# Fitting a minibinder to the helices and backbone of an ABM domain

How do we cover greasy side chains and satisfy exposed backbone with the same small protein? This site on an ABM domain-containing protein from Pseudomonadota presents both, with charged and polar residues close by. Our binder is a helical minibinder of 79 residues.

Target sequence: MKNLVIVSFPAKVETLDQLKELLEAALPDTRSFDGCISVRTFIEESSNTIHLIEDWETLEHQANYLSWRIETGLLDLLEPLLLGGASSLKATICGPELTDI

Starting binder: DPILEELARQFLETKEKALALIEEKLREGKINEKERKKFLTQVAFVNNNFQNVMKNPDEETLRYLLFLIQRVLKNVESQ

This is the structural model for those sequences.
């Protein structure tokens, strides 16, 4: 069963390329993390926001993954890169896929 | 909804414990100002998402955020 979490990174204009490099380096570990089904990446150009479309076996798997990233310093790396700092990182919890529509 | 109210109450309680402990650890010299700012950023990230969710809360998302703030508190405790 796919559970959707959208993680949104509102980049500063001048650090967008640095954010892309950070995500390129990090995403192999994300995609191999327990319970990760897939991660697709998109940019919303009007806001310089990179959106990660994350499918997980359960929301708990994704929460464990995100806790690991926080503990290992992801927010420290994001602080200079995001408009409004690392606290502007947004997690949108959509939950299980609607398979009947 | 009593379940949503309880989860929000637990979130806020945990957040306040984390904030208080961060300041206590700084006063005790167990963390420095750089580490204090790091932990405050972690709390702010989770709290910003909590505030957004509270506009139209649901049980599953509140349990997710409660889990995150509890892990932040645990990280501060381990210092």
């Amino acid at each position: 069963m796919k559970n959707l979490v959208i993680v949104s990174f509102p980049a500063k204009v001048e650090t967008l390329d640095q954010l892309k490099e950070l995500l390129e380096a990090a995403l192999p570990d994300t995609r191999s993390f327990d319970g990760c089904i897939s991660v697709r990446t998109f940019i919303e150009e009007s806001s310089n926001t990179i959106h990660l479309i994350e499918d997980w076996e359960t929301l708990e798997h994704q929460a464990n993954y995100l806790s690991w990233r926080i503990e290992t310093g992801l927010l420290d790396l994001l602080e200079p890169l995001l408009l409004g700092g690392a606290s502007s990182l947004k997690a949108t919890i959509c939950g299980p896929e609607l398979t009947d529509i | 909804d009593p379940i949503l109210e309880e989860l929000a109450r637990q979130f806020l309680e945990t957040k306040e414990k984390a904030l208080a402990l961060i300041e206590e650890k700084l006063r005790e010299g167990k963390i420095n100002e750089k580490e204090r700012k790091k932990f405050l950023t972690q709390v702010a990230f989770v709290n910003n998402n909590f505030q957004n969710v509270m506009k139209n809360p649901d049980e599953e998302t509140l349990r997710y955020l409660l889990f995150l703030i509890q892990r932040v508190l645990k990280n501060v405790e381990s210092q």

Every structure and binding outcome here is a computer prediction, not a measurement.

At the start, the binder's helix 2 lays Q42 and F45 against target I70 and L75, while its N48 and N49 hydrogen-bond to target backbone. Helix 3 runs along the target from L59 to E71 and also reaches I93. We compare each design with the parent, meaning the best design so far.

## Y64R

The binder with Y64R should bind far less avidly than the parent. On helix 3, the tyrosine rests against target Q62, A63 and I93 and hydrogen-bonds to Q62. Arginine keeps that bond but loses the packing against Q62, and elsewhere binder N49 releases target L89 and binder R71 leaves target S67. The flat ring probably helps seat the wider interface.

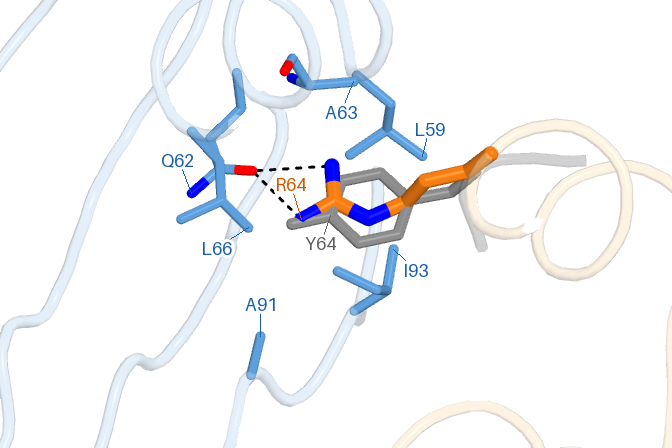
Y64R near target Q62, A63 and I93, with the old side chain gray, the new one orange and target residues blue. Dashes in these pictures mark polar contacts in a single prediction; a bond that most other predictions lack is treated as absent in the text.

## N49R

N49R is worth a look, because it is predicted to impair binding severely. The asparagine on helix 2 hydrogen-bonds to the backbone of target L89 and A91. Arginine cannot be placed reliably, so we can only suspect that it is too long for the space.

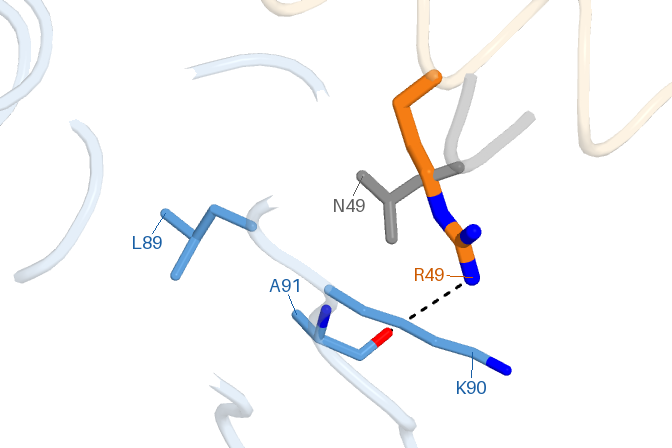
N49R beside target L89, K90 and A91.

## E60W

In terms of predicted binding, E60W is a step backward. The glutamate on helix 3 lies against target L59. Tryptophan keeps that contact and adds target P96, while binder Y64 gains target A91 and binder N75 hydrogen-bonds to target E71. These gains do not explain the decline.

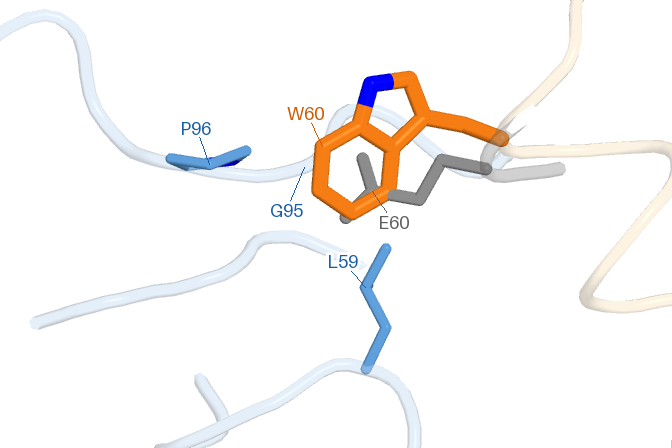
E60W with target L59, G95 and P96.

## N49Y

With N49Y, we expect much weaker binding than the parent's. Tyrosine touches target A91 and bonds to its backbone, but gives up the bond to L89. Binder T61 and Y64 also lose packing against target I93 and Q62, respectively, suggesting that the bulky ring disturbs its neighbors.

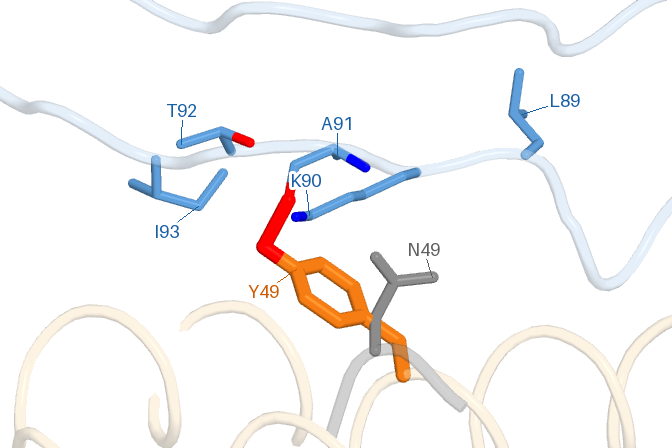
N49Y alongside target residues L89 through I93.

## R71Q

R71Q deserves attention, because it improves predicted binding. On helix 3, arginine and glutamine both lean on target S67, so the contacts offer no explanation. Perhaps a shorter, neutral side chain costs less to confine at the interface. We carry R71Q forward in the new parent.

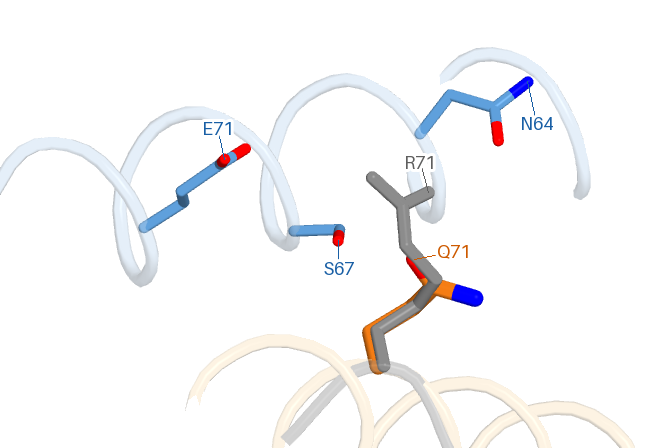
R71Q near target N64, S67 and E71.

## F67W

For computed binding, F67W is a large step backward. The phenylalanine on helix 3 covers target A63 and N64, whereas tryptophan retains only A63. The larger ring probably cannot lie as snugly along the target helix.

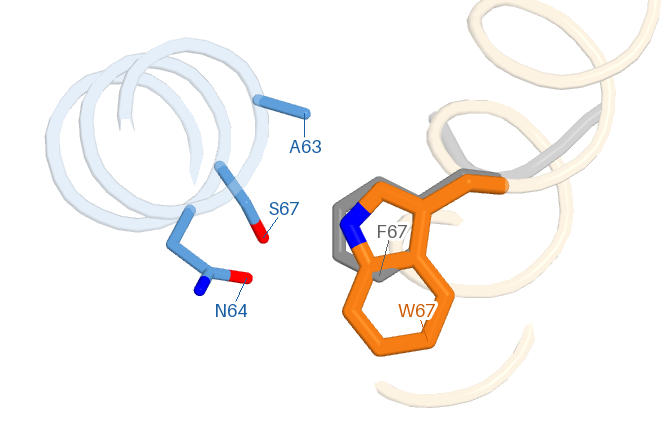
F67W facing target A63, N64 and S67.

## N49S

The N49S design should hold the target far less tightly than the parent does. Serine loses the backbone bonds to target L89 and A91 and finds no lasting contact, although binder L68 now meets target S67. Serine is polar, but apparently too short to bridge the gap.

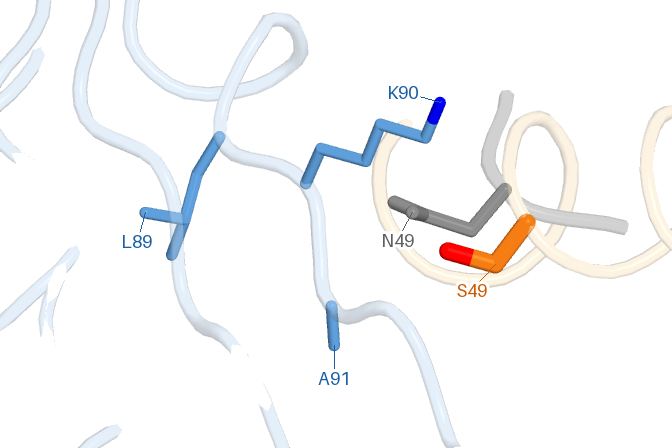
N49S with target L89, K90 and A91.

## Q42M

Q42M is worth examining, because it sharply weakens modelled binding. On helix 2, glutamine and methionine both sit against target I70 and L75. Methionine looks like a natural partner for that greasy pair, and the unchanged contacts leave the loss unexplained.

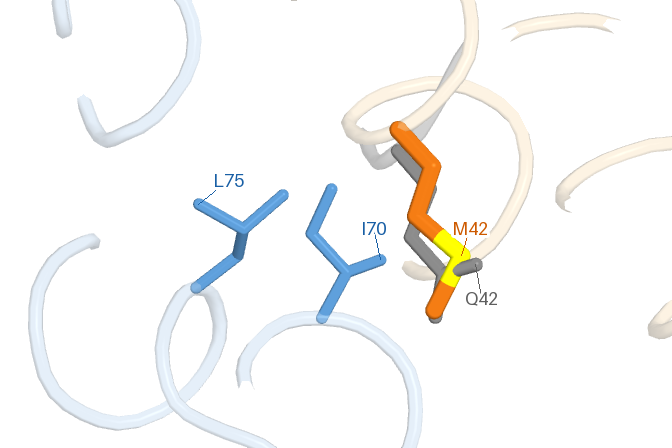
Q42M beside target I70 and L75.

## N75Y

In predicted affinity, N75Y is a step down from the parent. Near the end of helix 3, the asparagine touches target E71, and tyrosine reaches nothing more. We may be paying to place a large ring and its hydroxyl without gaining a partner for either.

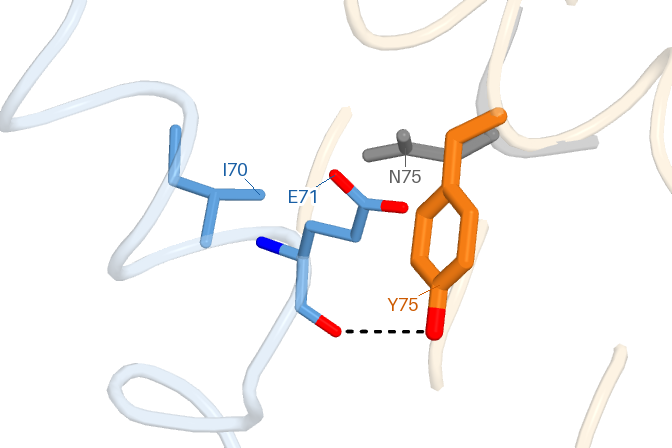
N75Y near target I70 and E71.

## N49Q

The binder with N49Q should bind much less avidly than the parent. Glutamine offers the same amide on a side chain one methylene longer. It keeps the backbone bond to target L89 but loses A91, which suggests that the amide's exact placement matters.

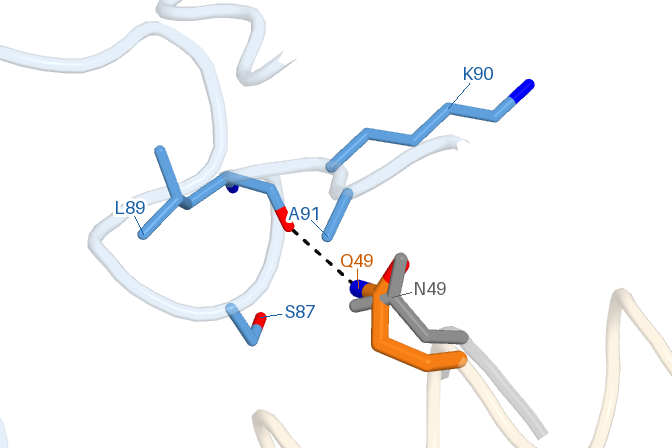
N49Q with target S87, L89, K90 and A91.

## K38M

K38M merits a look, because it impairs predicted binding. The lysine on helix 2 rests against target D76, which methionine only grazes. Removing a positive charge beside that carboxylate plausibly costs some electrostatic attraction as well.

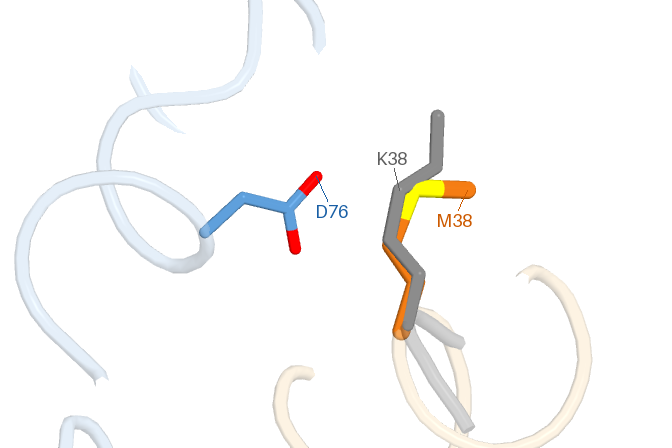
K38M beside target D76.

## T61W

In terms of modelled binding, T61W is a major setback. The threonine on helix 3 touches target I93. Tryptophan keeps that contact, bonds to the I93 backbone and reaches target T92, while binder L68 gains target S67. Nothing here accounts for the loss, though fitting so large a ring against the strand may introduce strain.

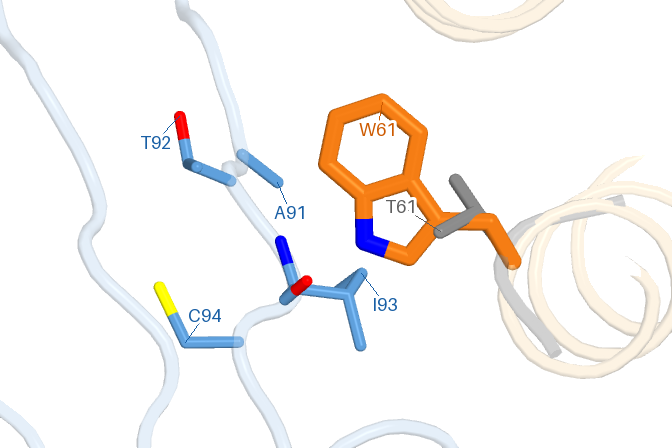
T61W alongside target A91, T92, I93 and C94.

## Q10R

With Q10R, the binder should bind about as avidly as the parent. This position is on helix 1, where neither side chain keeps contact with the target, so the added charge probably goes unfelt. The parent keeps its glutamine.

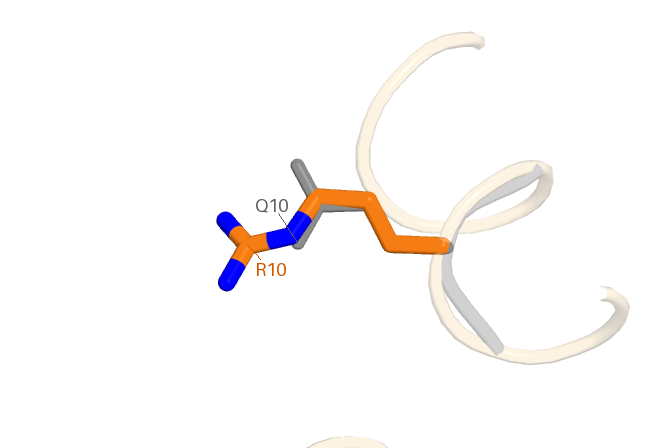
Q10R, with no target residue near enough to draw.

## T41M

T41M is worth considering, because it leaves predicted binding about where it is. The threonine on helix 2 only brushes target L75, E79 and A86. Methionine settles against these and D76, and binder Y64 gains target A91. Covering acidic groups with a nonpolar chain may offset the extra packing. We do not carry it forward.

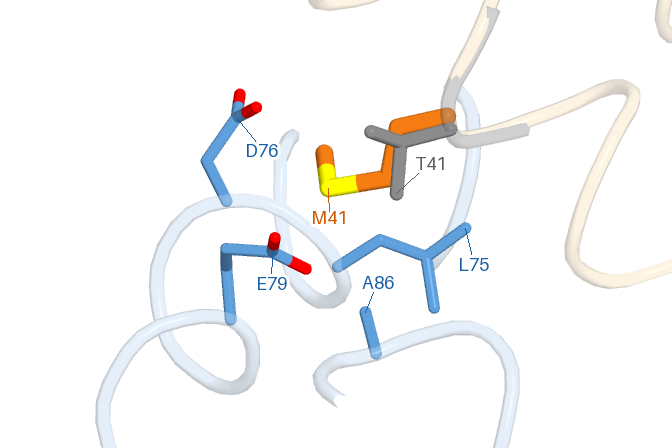
T41M among target L75, D76, E79 and A86.

## Q42F

For predicted binding, Q42F is a long step backward. The ring keeps target I70 but trades L75 for S67, and binder K38 loses target D76. Binder T41, F67 and L68 pick up target contacts, so the interface appears to shift. Taken with Q42M, this hints that the position needs glutamine's polar tip or its particular shape.

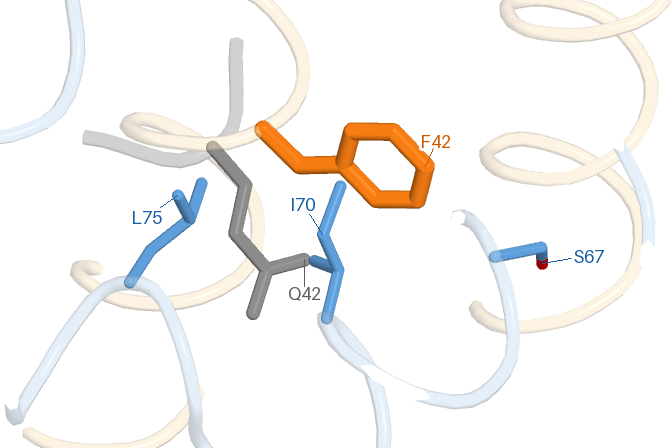
Q42F near target S67, I70 and L75.

## R36K

We expect the R36K design to bind about as well as the parent. Neither side chain engages the target steadily, and the replacement preserves the positive charge, so the target presumably sees little difference. The arginine stays.

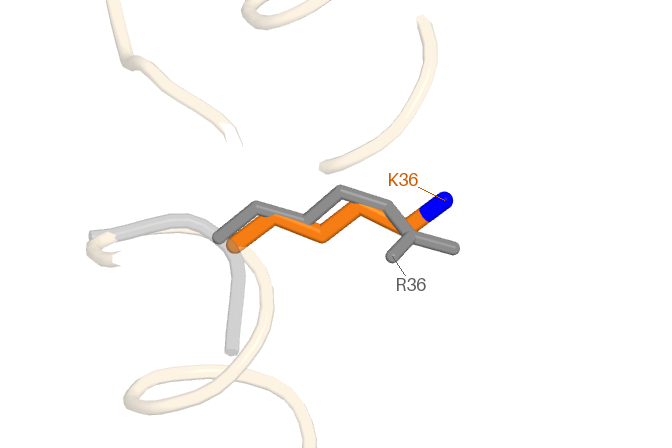
R36K, with no target residue within drawing distance.

## Y64W

Y64W is instructive, because it hardly moves computed binding. Tryptophan keeps the hydrogen bond to target Q62 and the contacts with A63 and I93, exchanging packing against Q62 for L66 and A91. Recall that arginine also keeps the bond, so aromatic character seems to be the distinction. The parent retains tyrosine.

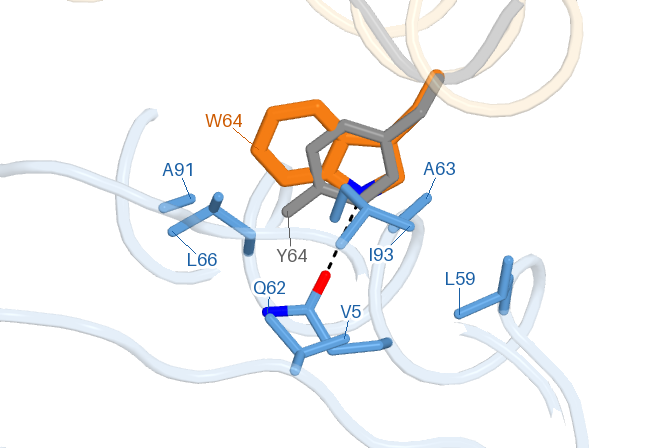
Y64W among target Q62, A63, L66, A91 and I93.

## N75F

In terms of predicted binding, N75F is an improvement over the parent. Where asparagine meets only target E71, phenylalanine spreads across S67, I70 and E71, probably shielding nonpolar surface on that helix. Tyrosine differs only by a hydroxyl, which may be costly to bury and so keep its ring from settling the same way. N75F joins R71Q in the parent.

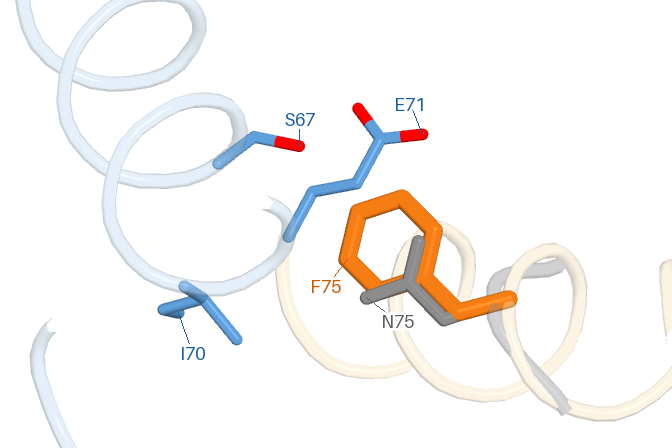
N75F facing target S67, I70 and E71.

## L65W

The binder with L65W should bind more avidly than the parent. The leucine on helix 3 has no lasting hold on the target, but tryptophan reaches A91 on the target's strand. Binder L68 also meets target S67, and binder Q71 hydrogen-bonds to that serine. The ring may fill space that leucine leaves empty, and we keep it.

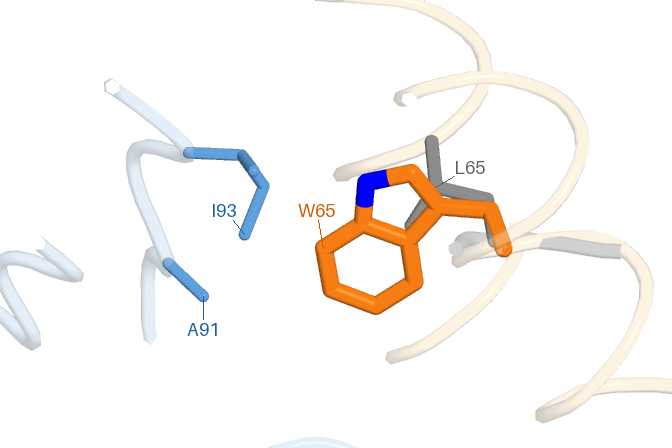
L65W beside target A91 and I93.

## L65W+R71Q+N75F

The best design overall carries L65W+R71Q+N75F, all on helix 3. It is predicted to bind far better than the start, and its interface is modelled with confidence.

Final binder: DPILEELARQFLETKEKALALIEEKLREGKINEKERKKFLTQVAFVNNNFQNVMKNPDEETLRYWLFLIQQVLKFVESQ

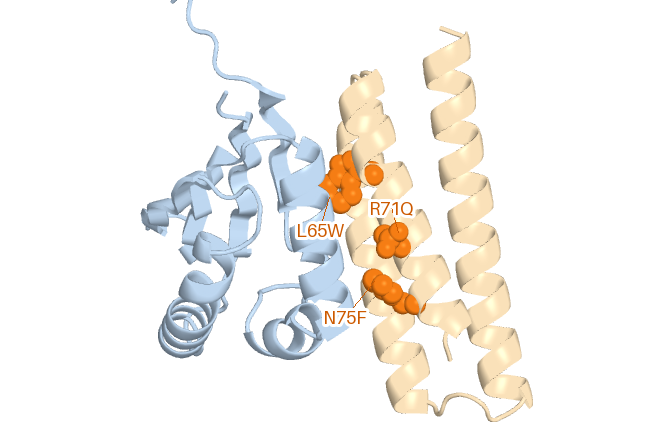
The final complex, with the target pale blue, the binder pale orange and the side chains of L65W+R71Q+N75F as orange spheres.

So what does this target want from a binder? On helix 2, the predictions favor asparagine at 49, bonding to the backbone of target L89 and A91; the shorter, longer and aromatic alternatives tried all fare much worse. They also favor glutamine at 42 and lysine at 38, beside target D76. Binder F45 covers target L66, I70, L75 and L89, and binder N48 bonds to the backbone of target S87, though neither is tested by replacement.

On helix 3, the predictions favor an aromatic residue at 64 that can hydrogen-bond to target Q62, tryptophan at 65, a neutral amide at 71, and phenylalanine at 67 and 75. They argue against tryptophan at binder positions 60, 61 and 67, arginine at 64, tyrosine at 75, and the nonpolar replacements tried at 38 and 42. Extra contact alone is a poor guide: the predictions favor added bulk only at particular spots, with the polar bonds to the target's backbone left intact.